# Substitutions in a nanobody designed against an Aequorivita protein

The target was the Regulator of ribonuclease activity B domain-containing protein from Aequorivita, possibly a single domain of it.

Target sequence: MSRKKANKRIFEILHAFGDDGQEKRPVTHWFYFEKRKDLKLFESYAWDIGFQTSVKHLRKRKNYDKLLLIIYRVESVNKSFIDFDTMEFFEIAKKYNGIYDGWETPIEMD

Starting nanobody (the binder, numbered sequentially): DVQLQASGGGSVQAGGSLRLSCVASQNVSSFKGTGWYRQVPGSQRERVALIGDAKEPLAGSVEGRFTISRDNAKNSIYLQMNNLKPEDSAVYYCRAYLDYDYWGQGTQVTVSS

Folding the sequences together gives this model.
Amino acid sequence: MSRKKANKRIFEILHAFGDDGQEKRPVTHWFYFEKRKDLKLFESYAWDIGFQTSVKHLRKRKNYDKLLLIIYRVESVNKSFIDFDTMEFFEIAKKYNGIYDGWETPIEMD
Amino acid sequence: DVQLQASGGGSVQAGGSLRLSCVASQNVSSFKGTGWYRQVPGSQRERVALIGDAKEPLAGSVEGRFTISRDNAKNSIYLQMNNLKPEDSAVYYCRAYLDYDYWGQGTQVTVSS
Repeated sequence: MSRKKANKRIFEILHAFGDDGQEKRPVTHWFYFEKRKDLKLFESYAWDIGFQTSVKHLRKRKNYDKLLLIIYRVESVNKSFIDFDTMEFFEIAKKYNGIYDGWETPIEMD
Repeated sequence: DVQLQASGGGSVQAGGSLRLSCVASQNVSSFKGTGWYRQVPGSQRERVALIGDAKEPLAGSVEGRFTISRDNAKNSIYLQMNNLKPEDSAVYYCRAYLDYDYWGQGTQVTVSS
């Protein structure tokens, strides 16, 4: 499923619950890296565009650490901005030898 | 290597307007994305507007009072800000992404009540 098509489904869910995306909410994106130096490069880029970050070490496999990078910021959401963000994050994560694993946000019904 | 020069900031009374300009050292149509961000001391940068690339030419802002535009002939990106409020006071940065993240030096907007 393309990223744009996956994003469309997320917005369909938001709209079905009466959430038009205008209320600011946490928006979270998930990335995996094998090397800390590559993660740190992506993390610096994420800070520059207004994200906070969190890093978790995943359990060791085959003597190989896997690093989870979580980035998040409080913002309103709309389809065009998210399509742009997810495309950019996919490209930049790949450039730094990481994997972009998607995004999530809570539903805001009030 | 891309250089961005931001300008157009200043002091205005609440309800006023400003137009920010960002001039690039190379053709703005080659950028994969551009946008405007703002920052107050002690806070993270906040995106206020973006334009996609030529293949997906979308443009938008998070504020209905703000309009982003691009003039390829002048290698310029603009942010028109209307009905300004004191909470819009910040340093405004233009951003371009091509092979790296490039940022302008920022331009101060100060809105007094």

All structures and binding outcomes below were predicted by computation, and none was measured.

## 1. P57→A

Binder P57, in CDR2, had no consistent target contact. With alanine there, predicted affinity fell sharply. The variant could not be placed reliably on the target, which contacts did not explain; proline may have helped shape the loop.

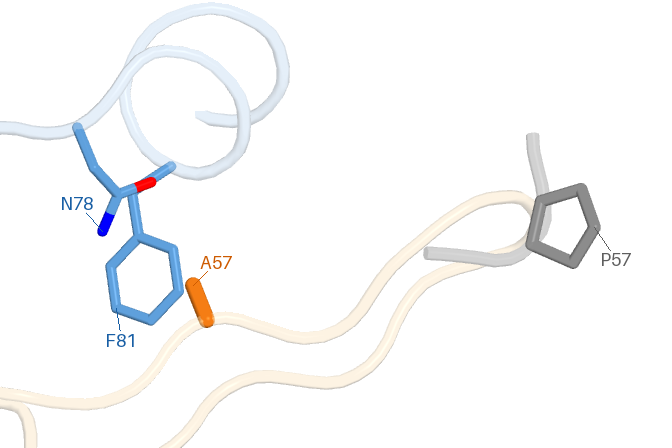
P57→A overlaid on the earlier pose near target N78 and F81, with the old side chain gray, the new orange and target residues blue. In every panel, a dashed line is a polar contact in that particular model; a bond that most other predictions lack is treated as absent in the text.

## 2. Y97→N

In CDR3, binder Y97 rested against target I92. Asparagine was predicted to impair binding severely. No dependable complex emerged, plausibly because a small polar group could not replace the ring's nonpolar surface.

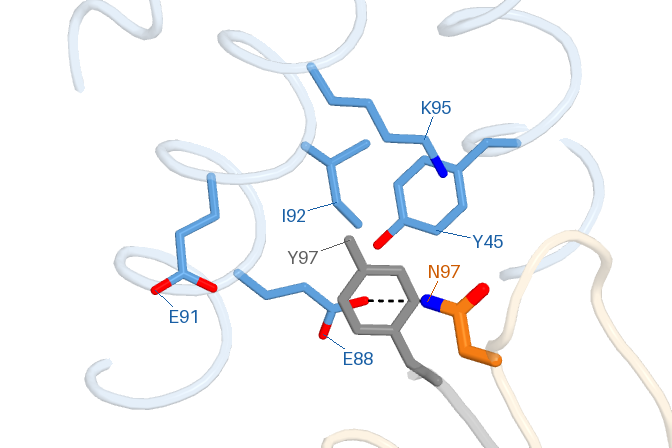
Y97→N with target E88, E91 and I92.

## 3. L50→P + Y97→W

Binder L50, in CDR2, contacted target F81 and F84, while Y97 contacted target I92. The variant was predicted to bind far more weakly, and its placement was uncertain. Proline may have distorted the backbone, or tryptophan may have fitted poorly; their effects were not separated.

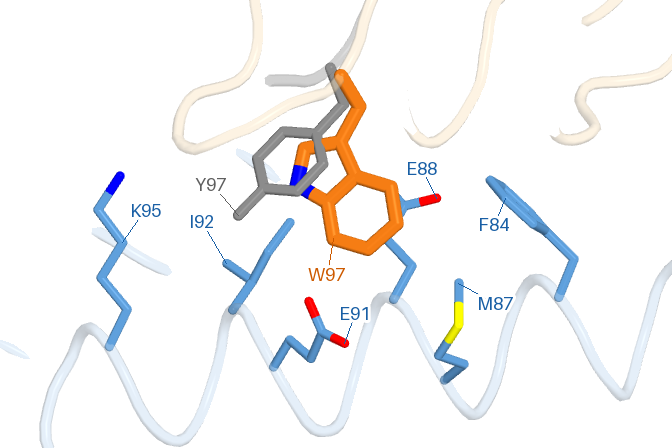
Y97→W with target F84, M87, E88, E91 and I92.

## 4. R95→N

Binder R95, in CDR3, lay against target I49 and formed a salt bridge with target E88. The substitution was predicted to diminish binding greatly. No reliable binding mode was found, probably because asparagine lacked both arginine's reach and its charge.

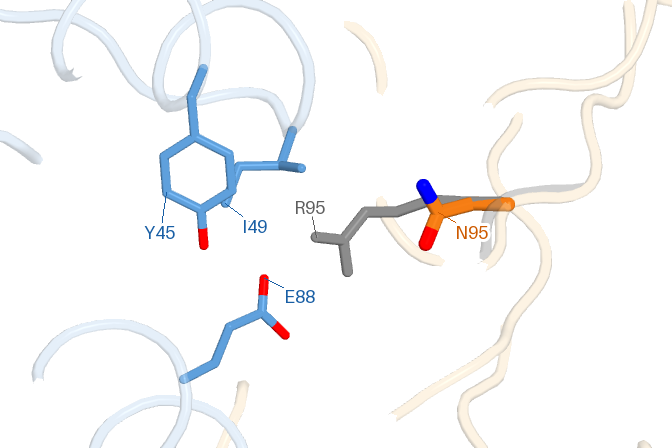
R95→N overlaid on the earlier pose near target Y45, I49 and E88.

## 5. A54→D + Y100→F

Binder A54, in CDR2, had no persistent target contact, and Y100, in CDR3, only grazed target K95. Predicted affinity rose, and this variant became the running best.

D54 still had no regular partner, whereas F100 settled against target K95 and Y96, and binder K32 gained contact with target M87. Removing the hydroxyl may have let the ring sit closer to the target's helix, although neither substitution was tried alone.

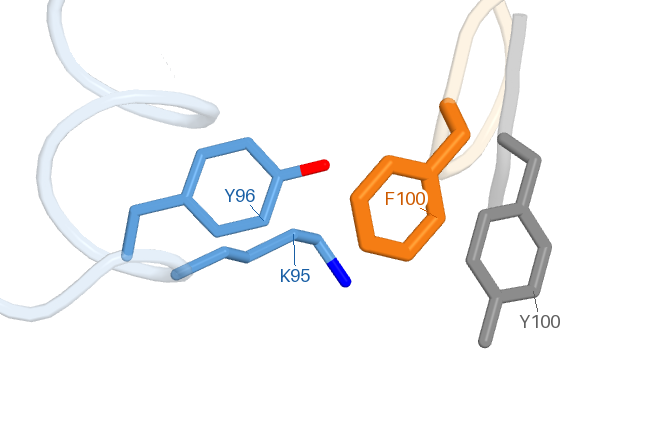
Y100→F with target K95 and Y96.

## 6. R95→L + D101→E

Binder R95 paired with target E88, and D101, in CDR3, touched target Y45. Together the substitutions were predicted to impair binding heavily, leaving no trustworthy model of the complex. Losing the salt bridge was a likely cause, but the longer glutamate could also have contributed.

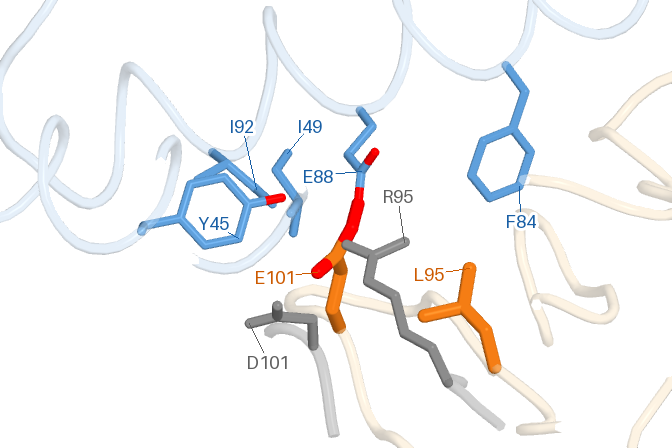
R95→L + D101→E with target Y45, I49 and E88.

## 7. R95→H

Only binder R95, the partner of target I49 and E88, was replaced. This variant was predicted to bind more weakly.

H95 merely brushed target F84, and binder Y37 lost target I49. Binder D99 gained a backbone hydrogen bond to target K95, but binder D101 now lay near the like-charged target E88. Shorter and mostly neutral, histidine presumably left that acid uncompensated.

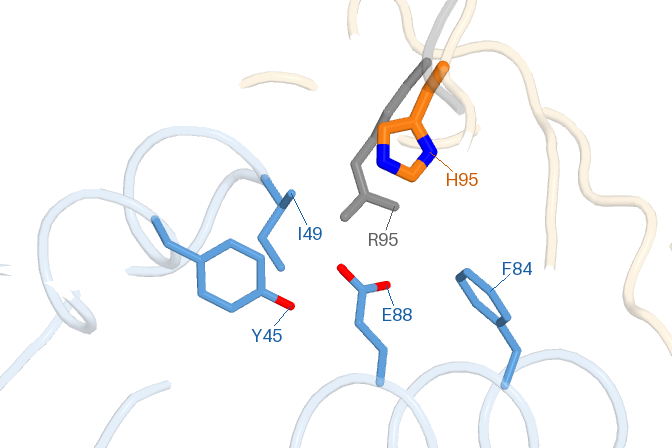
R95→H with target I49, F84 and E88.

## 8. D99→Y

In the running best, binder D99 of CDR3 made only marginal contact with target K95. Tyrosine caused a steep fall in predicted affinity.

Y99 formed a backbone hydrogen bond to target K95, while binder K32 lost target M87. These changes hardly explained so large a fall. A small acidic residue may have better suited the loop and the nearby lysine.

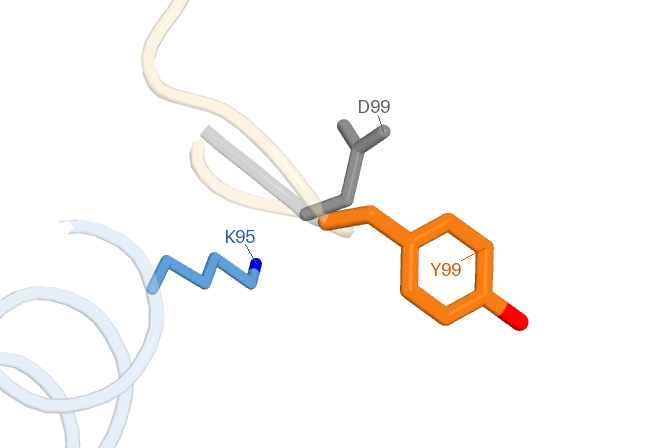
D99→Y with target K95.

## 9. Y97→R + D101→N

By now, binder Y97 contacted target F84, M87, E88 and I92 and hydrogen-bonded to E91; binder D101 touched target Y45. The pair was predicted to diminish binding.

R97 formed salt bridges with target E88 and E91 and retained I92, but lost F84 and M87. N101 kept target Y45, and binder D99 gained its backbone bond to target K95. Binder K32 lost target M87 and its salt bridge with E91, and binder L58 lost target S80. The new charge pairs apparently did not offset these losses, though N101 may have shared responsibility.

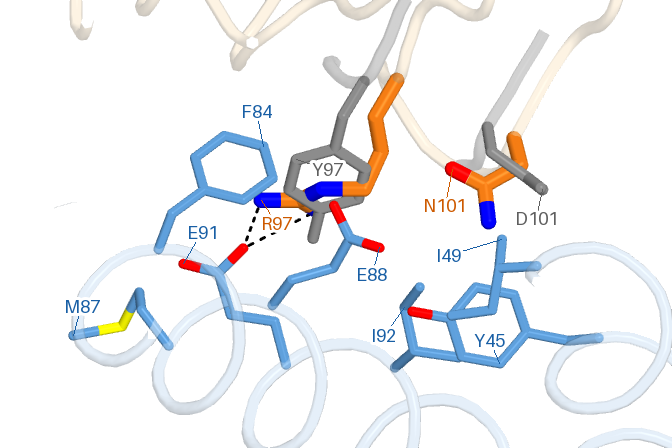
Y97→R + D101→N with target Y45, F84, M87, E88, E91 and I92.

## 10. Y97→L + D101→N

These substitutions replaced the binder's ring spanning target F84 to I92 and its aspartate beside target Y45. Predicted affinity fell.

L97 reached only target F84 and E88, N101 kept target Y45, and binder K32 lost target M87. Leucine probably covered too little surface and could not hydrogen-bond to target E91. Because variants 9 and 10 shared N101, a cost from that substitution remained possible.

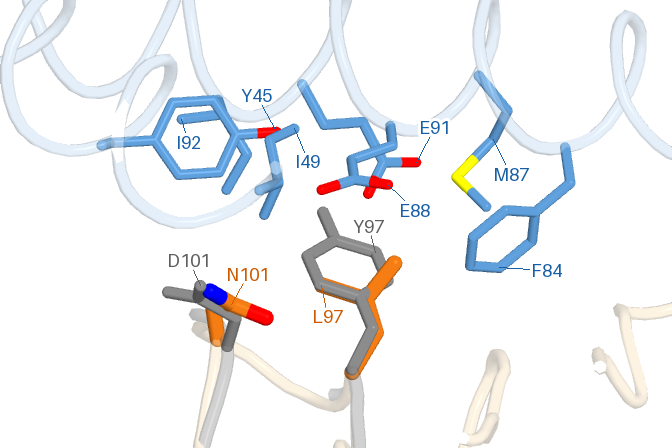
Y97→L + D101→N with target Y45, F84, M87, E88, E91 and I92.

## 11. D99→Q + D101→F

Binder D99 lightly touched target K95, and D101 lay against target Y45. The variant was predicted to bind much more weakly and had no credible position on the target. Replacing two small acids with larger neutral residues may have disturbed CDR3, but neither could be singled out.

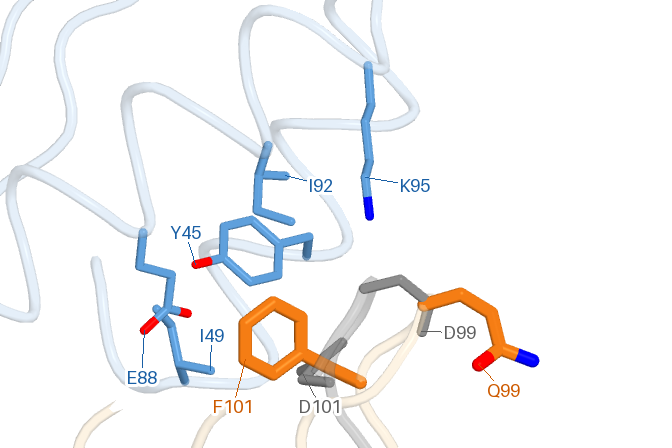
D99→Q + D101→F with target Y45 and K95.

## 12. L50→W

Binder L50 sat against target F81 and F84. Tryptophan was predicted to boost binding, and it joined D54 and F100 in the running best.

W50 engaged the same two phenylalanines, and its broad ring likely covered them more fully. Elsewhere, binder D99 gained the backbone bond to target K95, while binder K32 lost target M87.

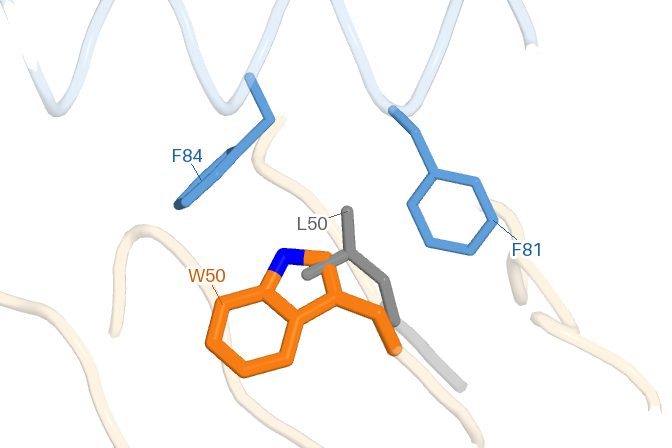
L50→W with target F81 and F84.

## 13. W50→L + P57→A

Binder W50 covered target F81 and F84, while P57 had no lasting contact. The combination was predicted to impair binding.

L50 kept both phenylalanines and A57 touched target F81, but binder L58 lost target S80 and F81, and binder Y97 lost target F84. Reversing the preceding gain could account for the fall. Proline may also have positioned neighbouring L58, a structural role consistent with variant 1.

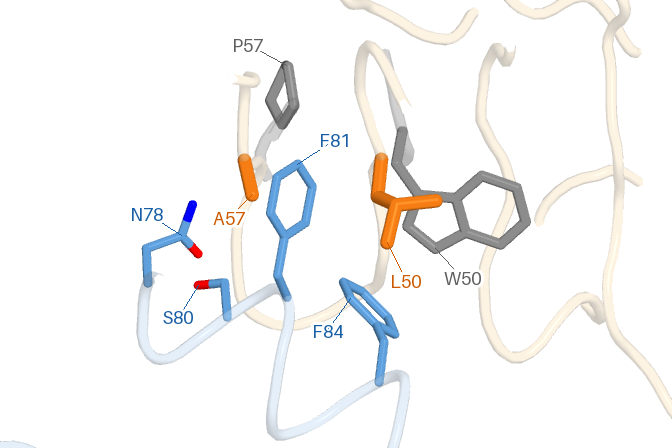
W50→L + P57→A with target S80, F81 and F84.

## 14. V28→I

Binder V28, in CDR1, had no regular contact with the target. Predicted affinity was essentially unchanged, and the running best kept valine.

I28 also stayed clear of the target, which probably made the extra carbon unimportant. The backbone bond from binder D99 to target K95 disappeared without evident cost.

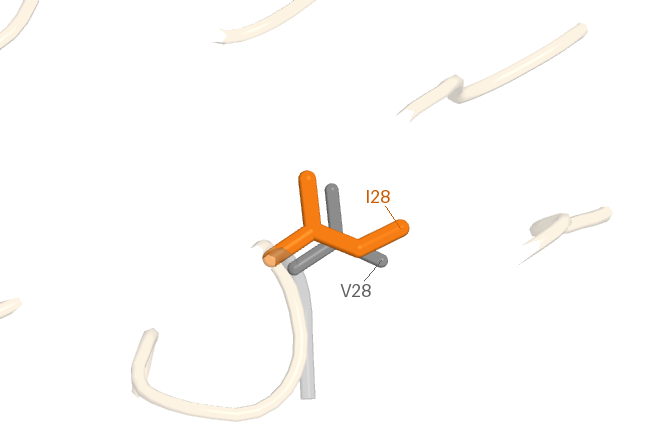
V28→I, with no target residue close enough to be drawn.

## 15. S29→N + G33→S

In CDR1, binder S29 had no stable target contact and G33 skimmed target F84. Predicted affinity fell substantially.

N29 remained out of contact, while S33 met target F84 and hydrogen-bonded to E88. Binder R45 gained a hydrogen bond to the backbone of target D48, but binder D101 approached that same acid. Binder Y97 lost target F84 and M87, and binder R47 lost target F81. Serine may have crowded Y97, although an effect of N29 was not excluded.

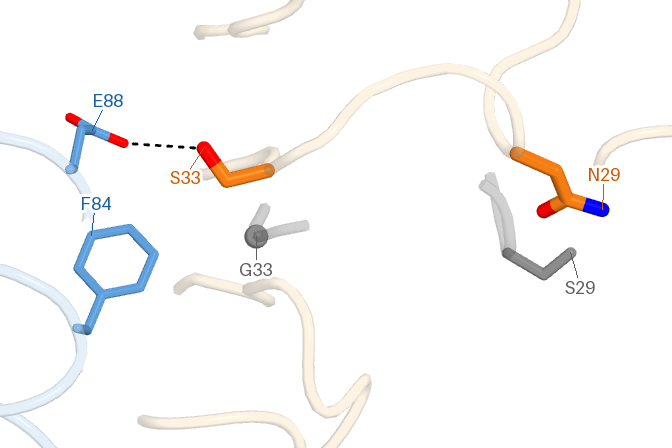
G33→S from S29→N + G33→S, with target F84 and E88.

## 16. G52→R

Binder G52, in CDR2, made only glancing contact with target F84. Arginine was predicted to diminish binding drastically, and the complex could not be modelled with confidence. A long, charged side chain may have been unsuitable beside this aromatic surface.

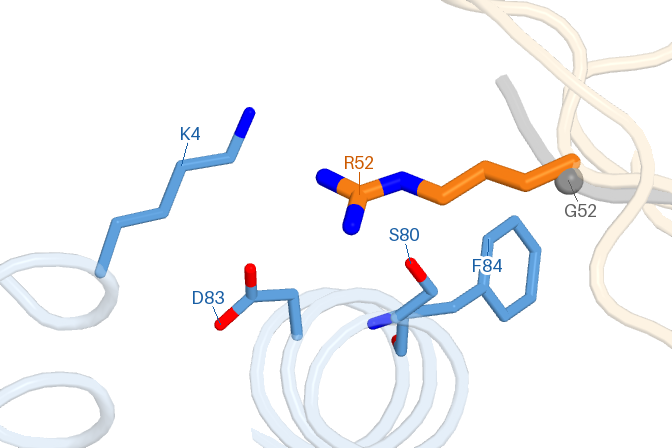
G52→R overlaid on the earlier pose near target K4, S80, D83 and F84.

## 17. G52→L

Leucine replaced the same binder glycine at the edge of target F84. Predicted affinity stayed about level, so the running best retained glycine.

L52 contacted target S80, F81 and F84, and binder K32 regained target M87. However, binder R47 lost target F81 and binder L58 lost target S80, so gains and losses apparently cancelled. The site evidently had room for a side chain, suggesting that arginine's charge or length had been the problem.

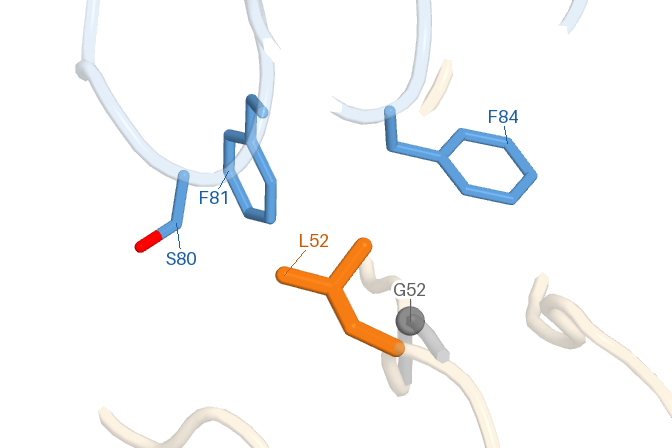
G52→L with target S80, F81 and F84.

## Final design and the target's preferences

The best design overall was variant 12, carrying L50→W + A54→D + Y100→F. It was predicted to bind far more tightly than the starting nanobody, through a confidently modelled interface.

Final sequence: DVQLQASGGGSVQAGGSLRLSCVASQNVSSFKGTGWYRQVPGSQRERVAWIGDDKEPLAGSVEGRFTISRDNAKNSIYLQMNNLKPEDSAVYYCRAYLDFDYWGQGTQVTVSS

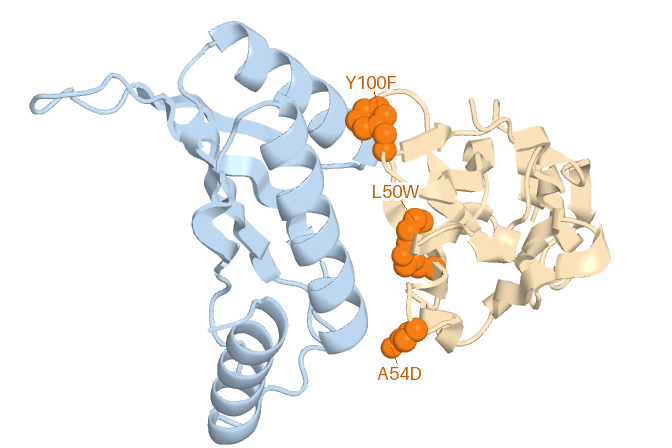
The final complex, with the target pale blue, the binder pale orange and side chains differing from the start as orange spheres.

The predictions favored aromatic side chains along the target's helical surface from F81 to Y96. Binder W50 covered target F81 and F84, while binder Y97 spanned target F84, M87, E88 and I92 and hydrogen-bonded to E91. Binder F100, introduced together with D54, finally lay against target I92 and Y96.

Positive binder residues complemented the target's acids. R95 paired with target E88, and every variant replacing it lowered predicted affinity. Binder K32 paired with target E91, and binder R47 with target E75 and D85, despite nearby target R73. Binder Y37 and W103 contacted target I49, and binder Q44 bonded to the backbone of target F51. These last five binder positions were never varied.

Elsewhere in the binder, the predictions favored keeping P57 and a small acid at 99 and, less certainly, keeping G33 and D101, which were changed only in combination. They argued against arginine at 52, against removing the ring at 97, and against adding contacts that displaced existing ones.